# Fitting a minibinder to an archaeal Roadblock/LAMTOR2 protein

A surface that mixes hydrophobic side chains, charged groups and exposed backbone poses a chemical problem: a binder must displace water from the oily parts without leaving the polar ones unpaired. The target here, a Roadblock/LAMTOR2 domain-containing protein from Archaea, presents such a surface.

Target sequence: MPEDLAMIKKILEKIGLSVPSIKHCLLMDRTGLLIASYTKYIFKEIDIDATGAIIGAVFQAAEEEASTLQYNELEIQINEYDDGFRFAVSCGDAGVLSVITEKDVQIGLVRASMKKYAPYLTKLLKKIFNTSNAKAMDDLKDLFSSDFESFL

The starting binder is a helical miniprotein of 70 residues.

Starting sequence: MSLVEIFQRMLGEVASDDDISLIELRLARVLARRLFEEAQREGSLTPEDRRAYEQVDESLEEEIAERARQ

In silico complex, binder last:
């Protein structure tokens, strides 16, 4: 468990360092809550938790749009703003990976980095949260009877 | 263990243990929300469960916000 959490942070850092123009990497669960983030530098302060919730909701809507258009899975969502880009890809049922960049960025490099690392984040999230309802209750009992960190 | 008991124990841990890291606080909040939403979908959520969830979620949100500023 502590090793899995450390690996999540390390993967987000690797993504952030892979492309010079990346400012933030965010990993959210499907309920819209932020799990972890990496911030390379801040030009303007942002509320990273609120930002993650909004990105997750927008990504879910984009996934629903793909279905109504009769497309298969959404591969990547890219929002272009006057002063930057925001990218999002699926980490399966477990979460959403997002990257926020400066405007001067090679979009293809960001896409490639996210596609490279999203599967590893997916596997880690599945490992952390891979429970049935009955197993989830047993894991929570163990968590509260011993060490909170040992099961997350 | 009931959802009320789970949420109340989480709340106690957040209030009393400064060793919990930011990512662990965020994961605890995710877990609480997943349990709450699953109970809601199953129709097994009691008013007491809802109140306990709201208390722990508010406490986690406050603690996460404090630690994110450090």
């Amino acid at each position: 468990m502590p090793e899995d959490l450390a690996m999540i942070k390390k993967i987000l850092e690797k993504i952030g360092l892979s492309v010079p123009s990346i400012k933030h990497c965010l990993l959210m669960d499907r309920t819209g809550l932020l799990i972890a983030s990496y911030t390379k530098y801040i030009f303007k302060e942002i509320d990273i938790d609120a930002t993650g919730a909004i990105i997750g909701a927008v990504f879910q809507a984009a996934e629903e749009e793909a279905s109504t258009l009769q497309y298969n899975e959404l591969e990547i969502q890219i929002n272009e703003y006057d002063d930057g880009f925001r990218f999002a890809v699926s980490c399966g049922d477990a979460g959403v990976l997002s990257v926020i960049t400066e405007k001067d960025v090679q979009i293809g490099l960001v896409r490639a980095s996210m596609k490279k690392y999203a599967p590893y984040l997916t596997k880690l999230l599945k490992k952390i949260f891979n429970t049935s309802n009955a197993k989830a209750m047993d894991d929570l009992k163990d968590l509260f009877s011993s060490d909170f960190e040992s099961f997350l | 263990m009931s959802l009320v008991e789970i949420f109340q124990r989480m709340l106690g841990e957040v209030a009393s243990d400064d060793d919990i890291s930011l990512i662990e606080l965020r994961l605890a909040r995710v877990l609480a929300r997943r349990l709450f939403e699953e109970a809601q979908r199953e129709g097994s959520l009691t008013p007491e469960d809802r109140r306990a969830y709201e208390q722990v979620d508010e406490s986690l949100e406050e603690e996460i916000a404090e630690r994110a500023r450090q």

All structures and binding outcomes here come from computation, and none is a laboratory measurement. Each round makes one or more replacements in the working design, the best binder so far, and is judged against it.

## Round 1: E37P

Does E37P, in the binder's second helix, help or harm binding?

Result: It harms predicted binding severely. Binder Glu37 rests against target Thr31, whereas proline finds no lasting contact and the binder shifts position. Proline lacks the backbone hydrogen that a helix needs, so local distortion is a plausible cause. Glu37 stays.

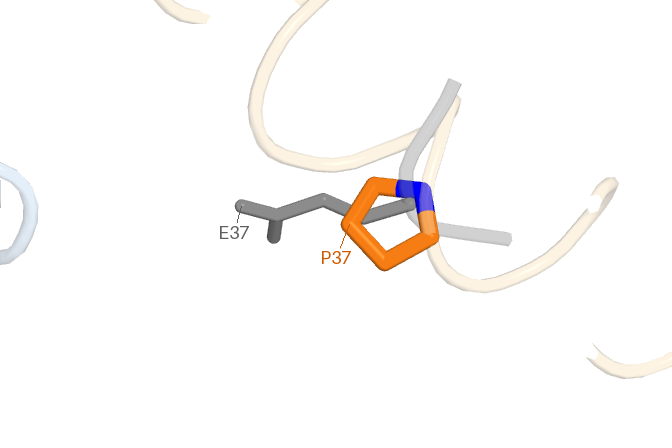
E37P, with the old binder laid onto the new pose, the old side chain gray and the new one orange; target residues, blue in close-ups, are too distant to appear. Throughout, dashed lines are the polar contacts of just the one model drawn; only those that persist from model to model count as bonds in the text.

## Round 2: R29K

Would R29K, in the same helix, hurt how the binder sticks?

Result: Yes, it is predicted to hurt greatly. Binder Arg29 lies against target Leu33, and with lysine the binder cannot be placed reliably. Both residues are positive, which suggests that arginine's reach or flat guanidinium group matters beyond its charge. Arg29 stays.

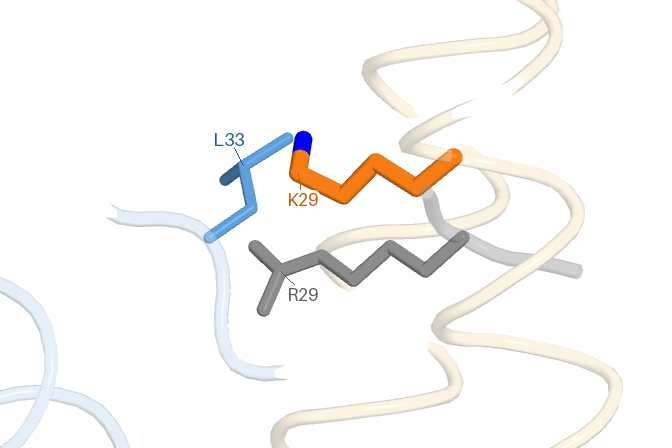
R29K beside target Leu33.

## Round 3: M1D/I6V

Does the M1D/I6V variant outperform the working design?

Result: No, predicted binding is on par. At the binder's N-terminus, Met1 only grazes target Met137, while Asp1 forms a salt bridge with target Lys141. In the first helix, Val6 preserves Ile6's contact with target Met137. The bridge may be too exposed to water to add much, and neither replacement is kept.

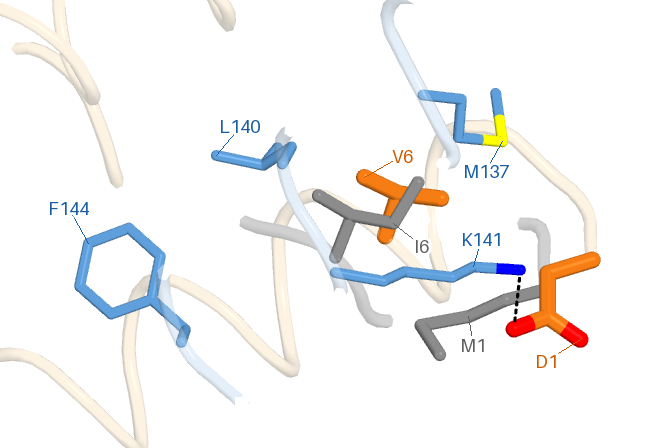
M1D/I6V with target Met137, Leu140, Lys141 and Phe144.

## Round 4: I23W/E24H

Would I23W/E24H, early in the second helix, compromise the binder's hold?

Result: Yes, the modelled hold weakens. Binder Trp23 retains isoleucine's contacts with target Leu5, Lys9 and Ala36 and adds Ile8, while position 24 moves from target Leu5 to Leu143. Hydrogen bonds appear elsewhere, but binder Arg26 loses target Ile35 and binder Glu37 loses target Thr31. The bulky ring may unseat the helix, though the two effects cannot be separated. Both replacements are dropped.

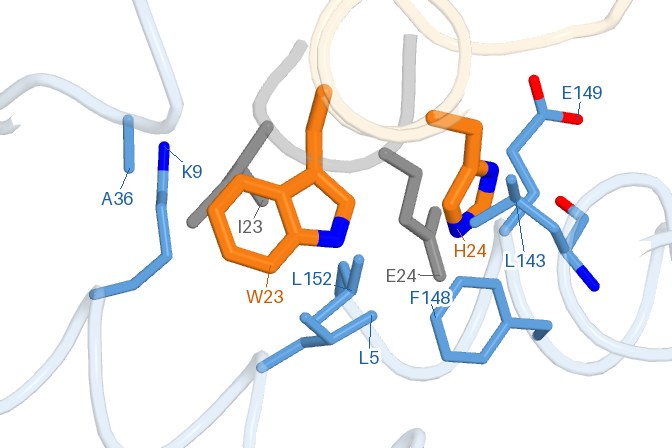
I23W/E24H with target residues including Leu5, Lys9, Ala36 and Leu143.

## Round 5: E24L/E37M

Does E24L/E37M, exchanging two acids for hydrophobic residues, improve binding?

Result: No, predicted binding becomes much worse. Binder Glu24 and Glu37 meet target Leu5 and Thr31, respectively, and the variant has no dependable bound arrangement. There are therefore no new contacts to show which replacement is responsible. Both glutamates stay.

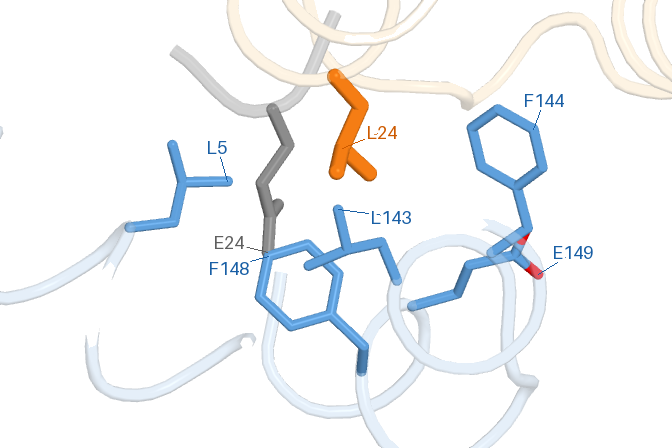
E24L with target residues including Leu5, Leu143 and Phe144.

## Round 6: I23Y

Should I23Y take priority when choosing binders to make?

Result: No, computed binding falls. Binder Tyr23 keeps the contacts with target Leu5, Lys9 and Ala36 and hydrogen-bonds to the backbone of target Ser37. Despite further gains elsewhere, binder Glu37 again loses target Thr31. Together with the tryptophan variant, this suggests that a large ring here disturbs the fit farther along the helix. Ile23 stays.

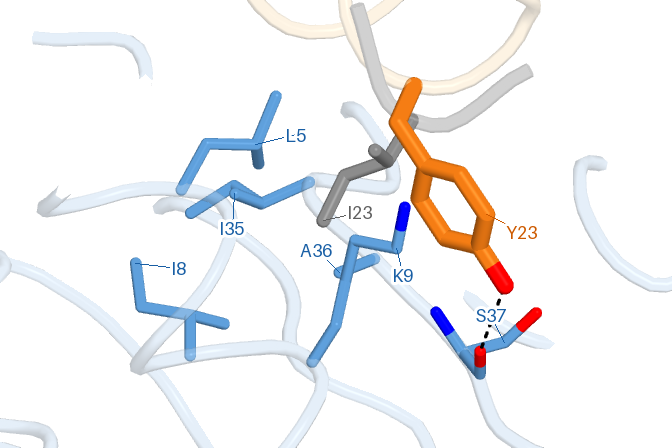
I23Y among target Leu5, Ile8, Lys9, Ile35, Ala36 and Ser37.

## Round 7: L31M

Does L31M, in the second helix, help or harm binding?

Result: Neither, really, according to the prediction. Binder Leu31 only brushes target Leu140, and the more flexible methionine settles against target Leu143. This exchange of hydrophobic neighbours apparently offers little, so the working design keeps leucine.

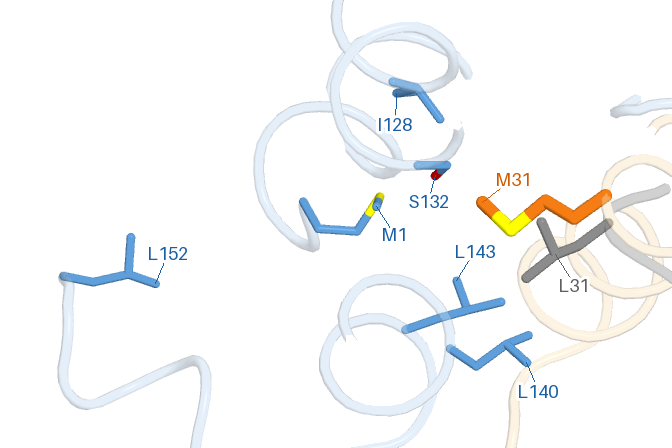
L31M with target residues including Leu140 and Leu143.

## Round 8: R26N

Would R26N hurt the binder's attachment to the target?

Result: Yes, the predicted damage is large. Binder Arg26 lies along target Leu34 and Ile35 and forms a salt bridge with target Asp49. Asparagine is short and neutral, so it probably cannot fill either role, and the variant finds no convincing placement. Arg26 stays.

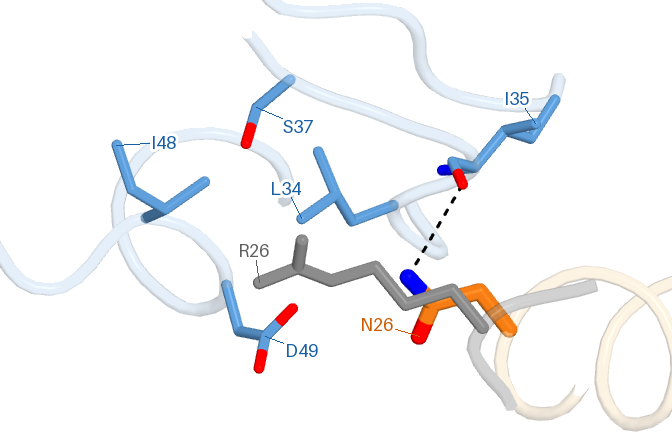
R26N with target Leu34, Ile35, Ser37, Ile48 and Asp49.

## Round 9: R34W/E37S

Is it fair to say that R34W/E37S outperforms the working design?

Result: No, it is predicted to underperform. Binder Arg34 hydrogen-bonds to the backbone of target Ala94 and leans on target Phe129, whereas tryptophan meets target Thr131. Binder Ser37 gives up glutamate's contact with target Thr31. New contacts from binder Leu27 and Leu31 apparently fail to compensate. Either replacement could be at fault, and neither is kept.

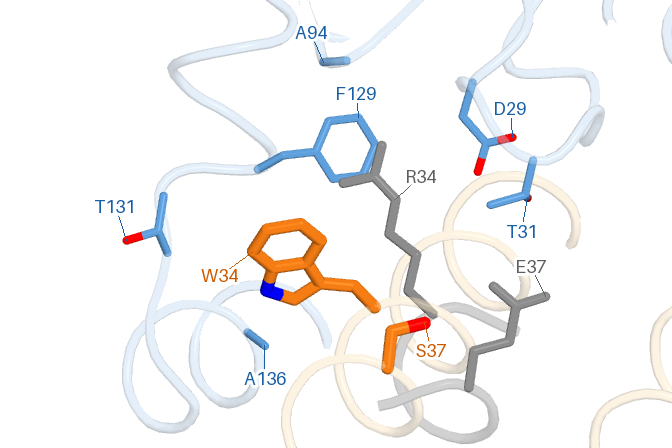
R34W/E37S with target residues including Thr31, Ala94, Phe129 and Thr131.

## Round 10: E37D

Does E37D, which shortens the side chain by one carbon, improve binding?

Result: No, it makes predicted binding worse. Binder Asp37 scarcely reaches target Thr31, and binder Arg33 loses its hydrogen bond to that residue's backbone. Since the charge is unchanged, glutamate's length seems to matter, perhaps also by steadying Arg33 one helical turn away. Glu37 stays.

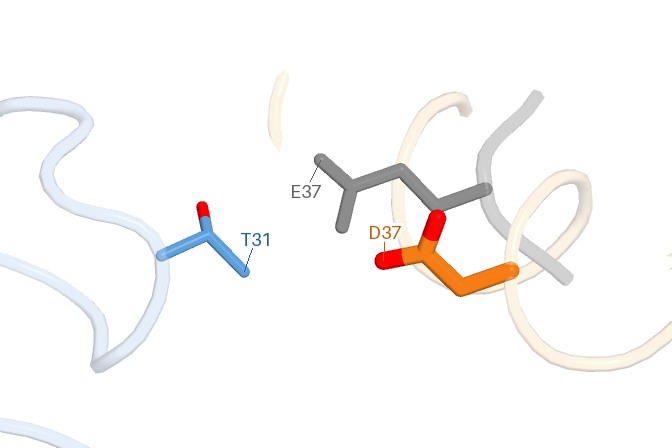
E37D beside target Thr31.

## Round 11: V30E

Would V30E likely compromise the binder's hold?

Result: Yes, the modelled hold suffers badly. Binder Val30 nestles among target Asp29, Leu33 and Phe129, and with glutamate no reliable complex emerges. The likely difficulty is burying a larger, negative side chain between hydrophobic residues and next to another acid. Val30 stays.

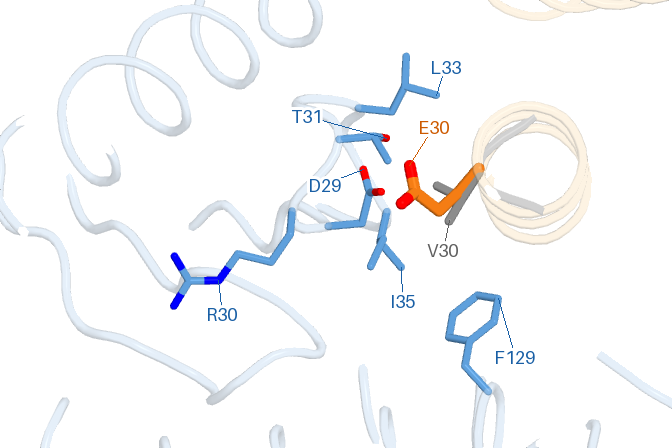
V30E laid onto the earlier design's pose, with target residues including Asp29, Leu33 and Phe129.

## Round 12: I20L/R33A

Does I20L/R33A deserve priority?

Result: No, predicted binding falls sharply. In a binder loop, Leu20 reaches target Phe144, where isoleucine has no lasting partner. Binder Ala33 still touches target Thr31 but lacks arginine's hydrogen bond to its backbone and its contact with target Leu33. Those losses plausibly outweigh the packing gained here and elsewhere, although R33A is not tested alone. The pair is dropped.

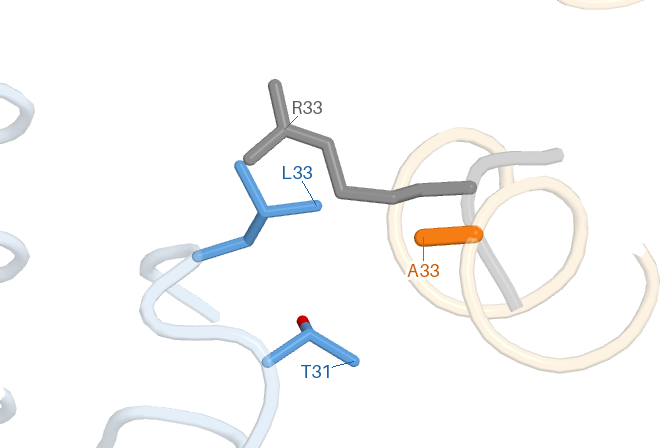
R33A with target Thr31 and Leu33.

## Round 13: L31E/E38D

Does L31E/E38D, in the second helix, help or harm binding?

Result: It harms predicted binding. Binder position 31 trades a faint contact with target Leu140 for faint ones with Phe129 and Ser132. Position 38 loses its light touch on target Asn133, and the binder shifts. A carboxylate may be poorly suited to the oily surroundings of position 31, but Asp38 could contribute too. Neither is kept.

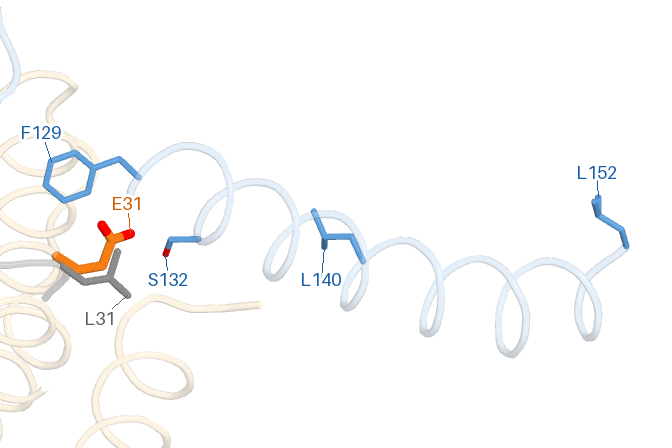
L31E with target Phe129, Ser132, Leu140 and Leu152.

## Round 14: S21E

Would S21E, in the loop before the second helix, hurt how the binder sticks?

Result: No, it is actually predicted to help. Binder Ser21 has no steady partner, while the longer, negative glutamate forms a salt bridge with target Lys9. The gain probably comes from adding an attraction at a previously idle position. Glu21 joins the working design.

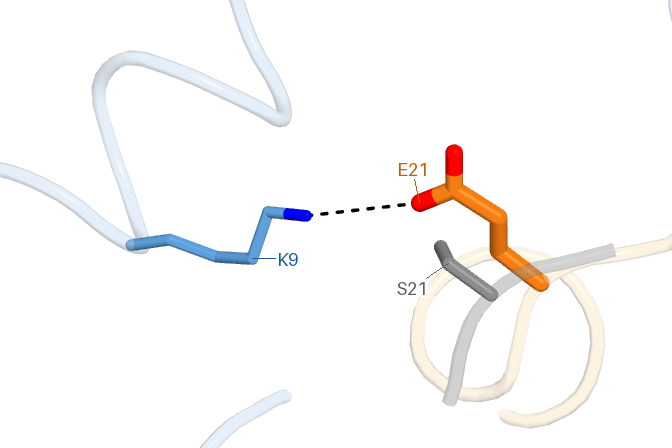
S21E beside target Lys9.

## Round 15: L27V/A28T

Does L27V/A28T outperform the working design, which now carries Glu21?

Result: Yes, it comes out ahead in computed binding. Binder Leu27 touches target Leu5 and Phe129, and valine keeps only Phe129. Binder Ala28 sits against target Phe144, whereas threonine merely skims Leu143 and Phe144. These thinner contacts do not explain the gain, and neither replacement can be credited alone. Both are carried forward.

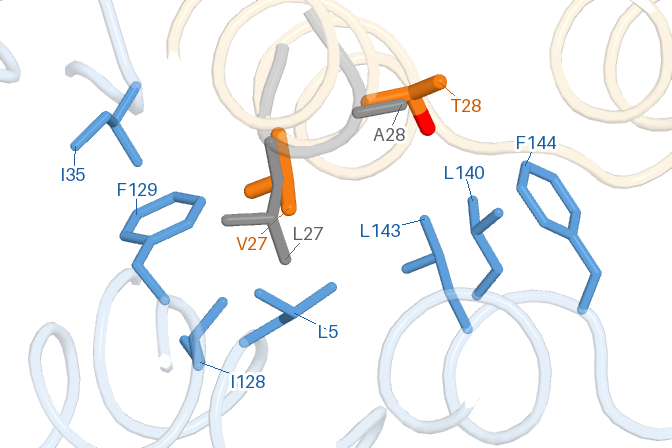
L27V/A28T with target residues including Leu5, Phe129, Leu143 and Phe144.

## Round 16: R26K

Would R26K, which preserves the positive charge, compromise the hold?

Result: Yes, a large loss is predicted. Binder Arg26 spans target Leu34, Ile35 and Asp49, but the lysine variant cannot be positioned with confidence. With both asparagine and lysine faring badly, the site appears to need arginine's combination of length, charge and a broad hydrogen-bonding tip. Arg26 stays.

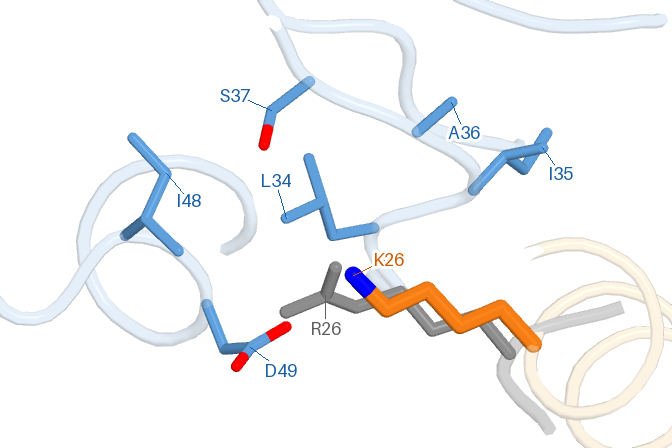
R26K with target residues including Leu34, Ile35 and Asp49.

## Round 17: L31M

Does L31M improve binding in the present working design?

Result: Yes, predicted binding improves. Binder Leu31 now rests on target Phe129, and methionine keeps that contact while also reaching target Met1 and Asp139. The same replacement is neutral in round 7, so the intervening changes, perhaps those a turn away at positions 27 and 28, seem to alter what it can reach. Met31 joins the working design.

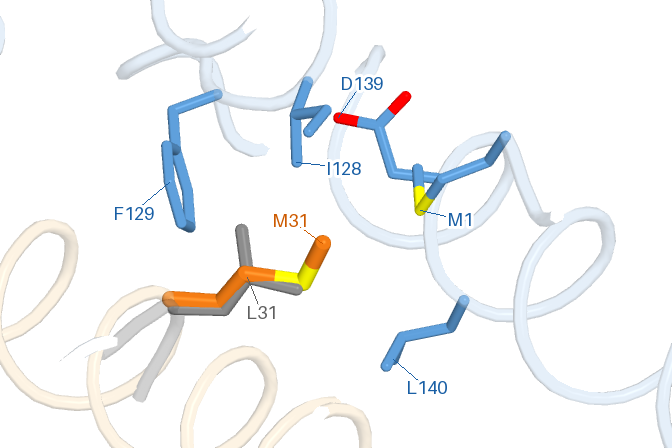
L31M with target Met1, Ile128, Phe129, Asp139 and Leu140.

## Round 18: E13M/D19G

Should E13M/D19G, in the first helix and the following loop, be prioritized?

Result: No, expected binding falls. Binder Met13 extends glutamate's contact with target Phe144 to Leu140 and Phe148, while position 19 has no steady partner in either form. Binder Glu38 gains target Thr131, but binder Ile6 loses target Ala136 and binder Met31 loses target Met1. Those losses, or a looser loop with glycine, may explain the decline. The pair is dropped.

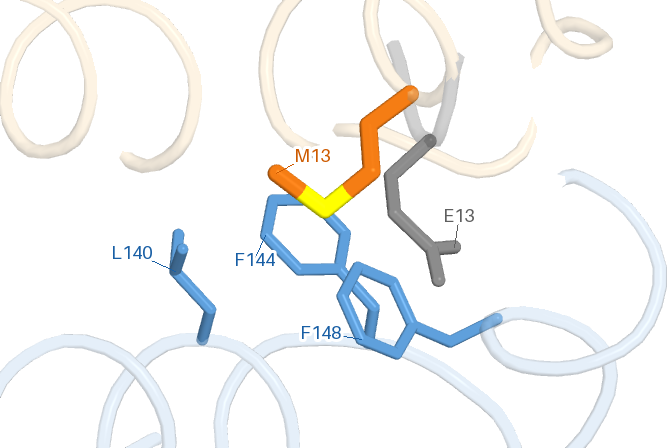
E13M with target Leu140, Phe144 and Phe148.

## The design with S21E/L27V/A28T/L31M

The best design overall is the one from round 17, carrying S21E/L27V/A28T/L31M. It is predicted to bind far better than the starting binder, and its interface is modelled with confidence.

Final sequence: MSLVEIFQRMLGEVASDDDIELIELRVTRVMARRLFEEAQREGSLTPEDRRAYEQVDESLEEEIAERARQ

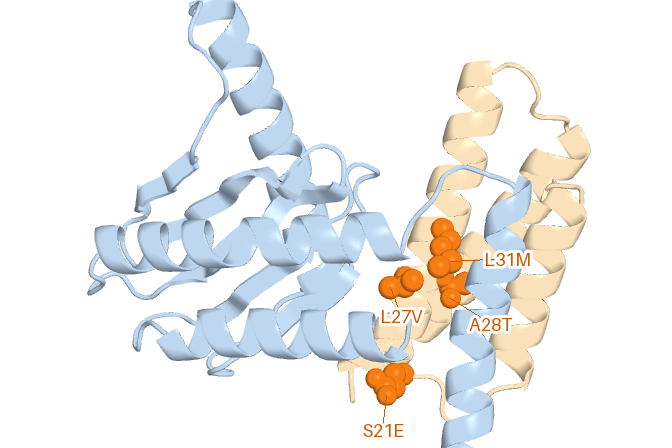
The whole final complex, with the target pale blue, the binder pale orange and the side chains that differ from the start as orange spheres.

## What this target wants from a binder

The predictions favor an interface carried by the binder's second helix. Arginine is preferred at position 26, facing target Leu34, Ile35 and Asp49, and at position 29, against target Leu33. Binder Arg33 and Arg34 hydrogen-bond to the target backbone at Thr31 and Ala94, though the evidence for keeping them comes from paired replacements. Position 37 favors glutamate, long enough to reach target Thr31.

Between these polar contacts, the predictions favor hydrophobic side chains of modest size: isoleucine at 23, and valines at 27 and 30 with methionine at 31 around target Phe129. Binder Val27 is supported only together with Thr28, and Met31 helps only once the other retained replacements are present. Glutamate at loop position 21 pairs with target Lys9, while the binder's first helix covers target Met137, Leu140 and Phe144.

The predictions disfavor lysine at 26 or 29, large rings at 23, proline or a shorter acid at 37, and a negative charge at 30 and possibly 31. Extra contacts alone are a poor guide, since several variants gain them, lose established ones and are predicted to bind less well.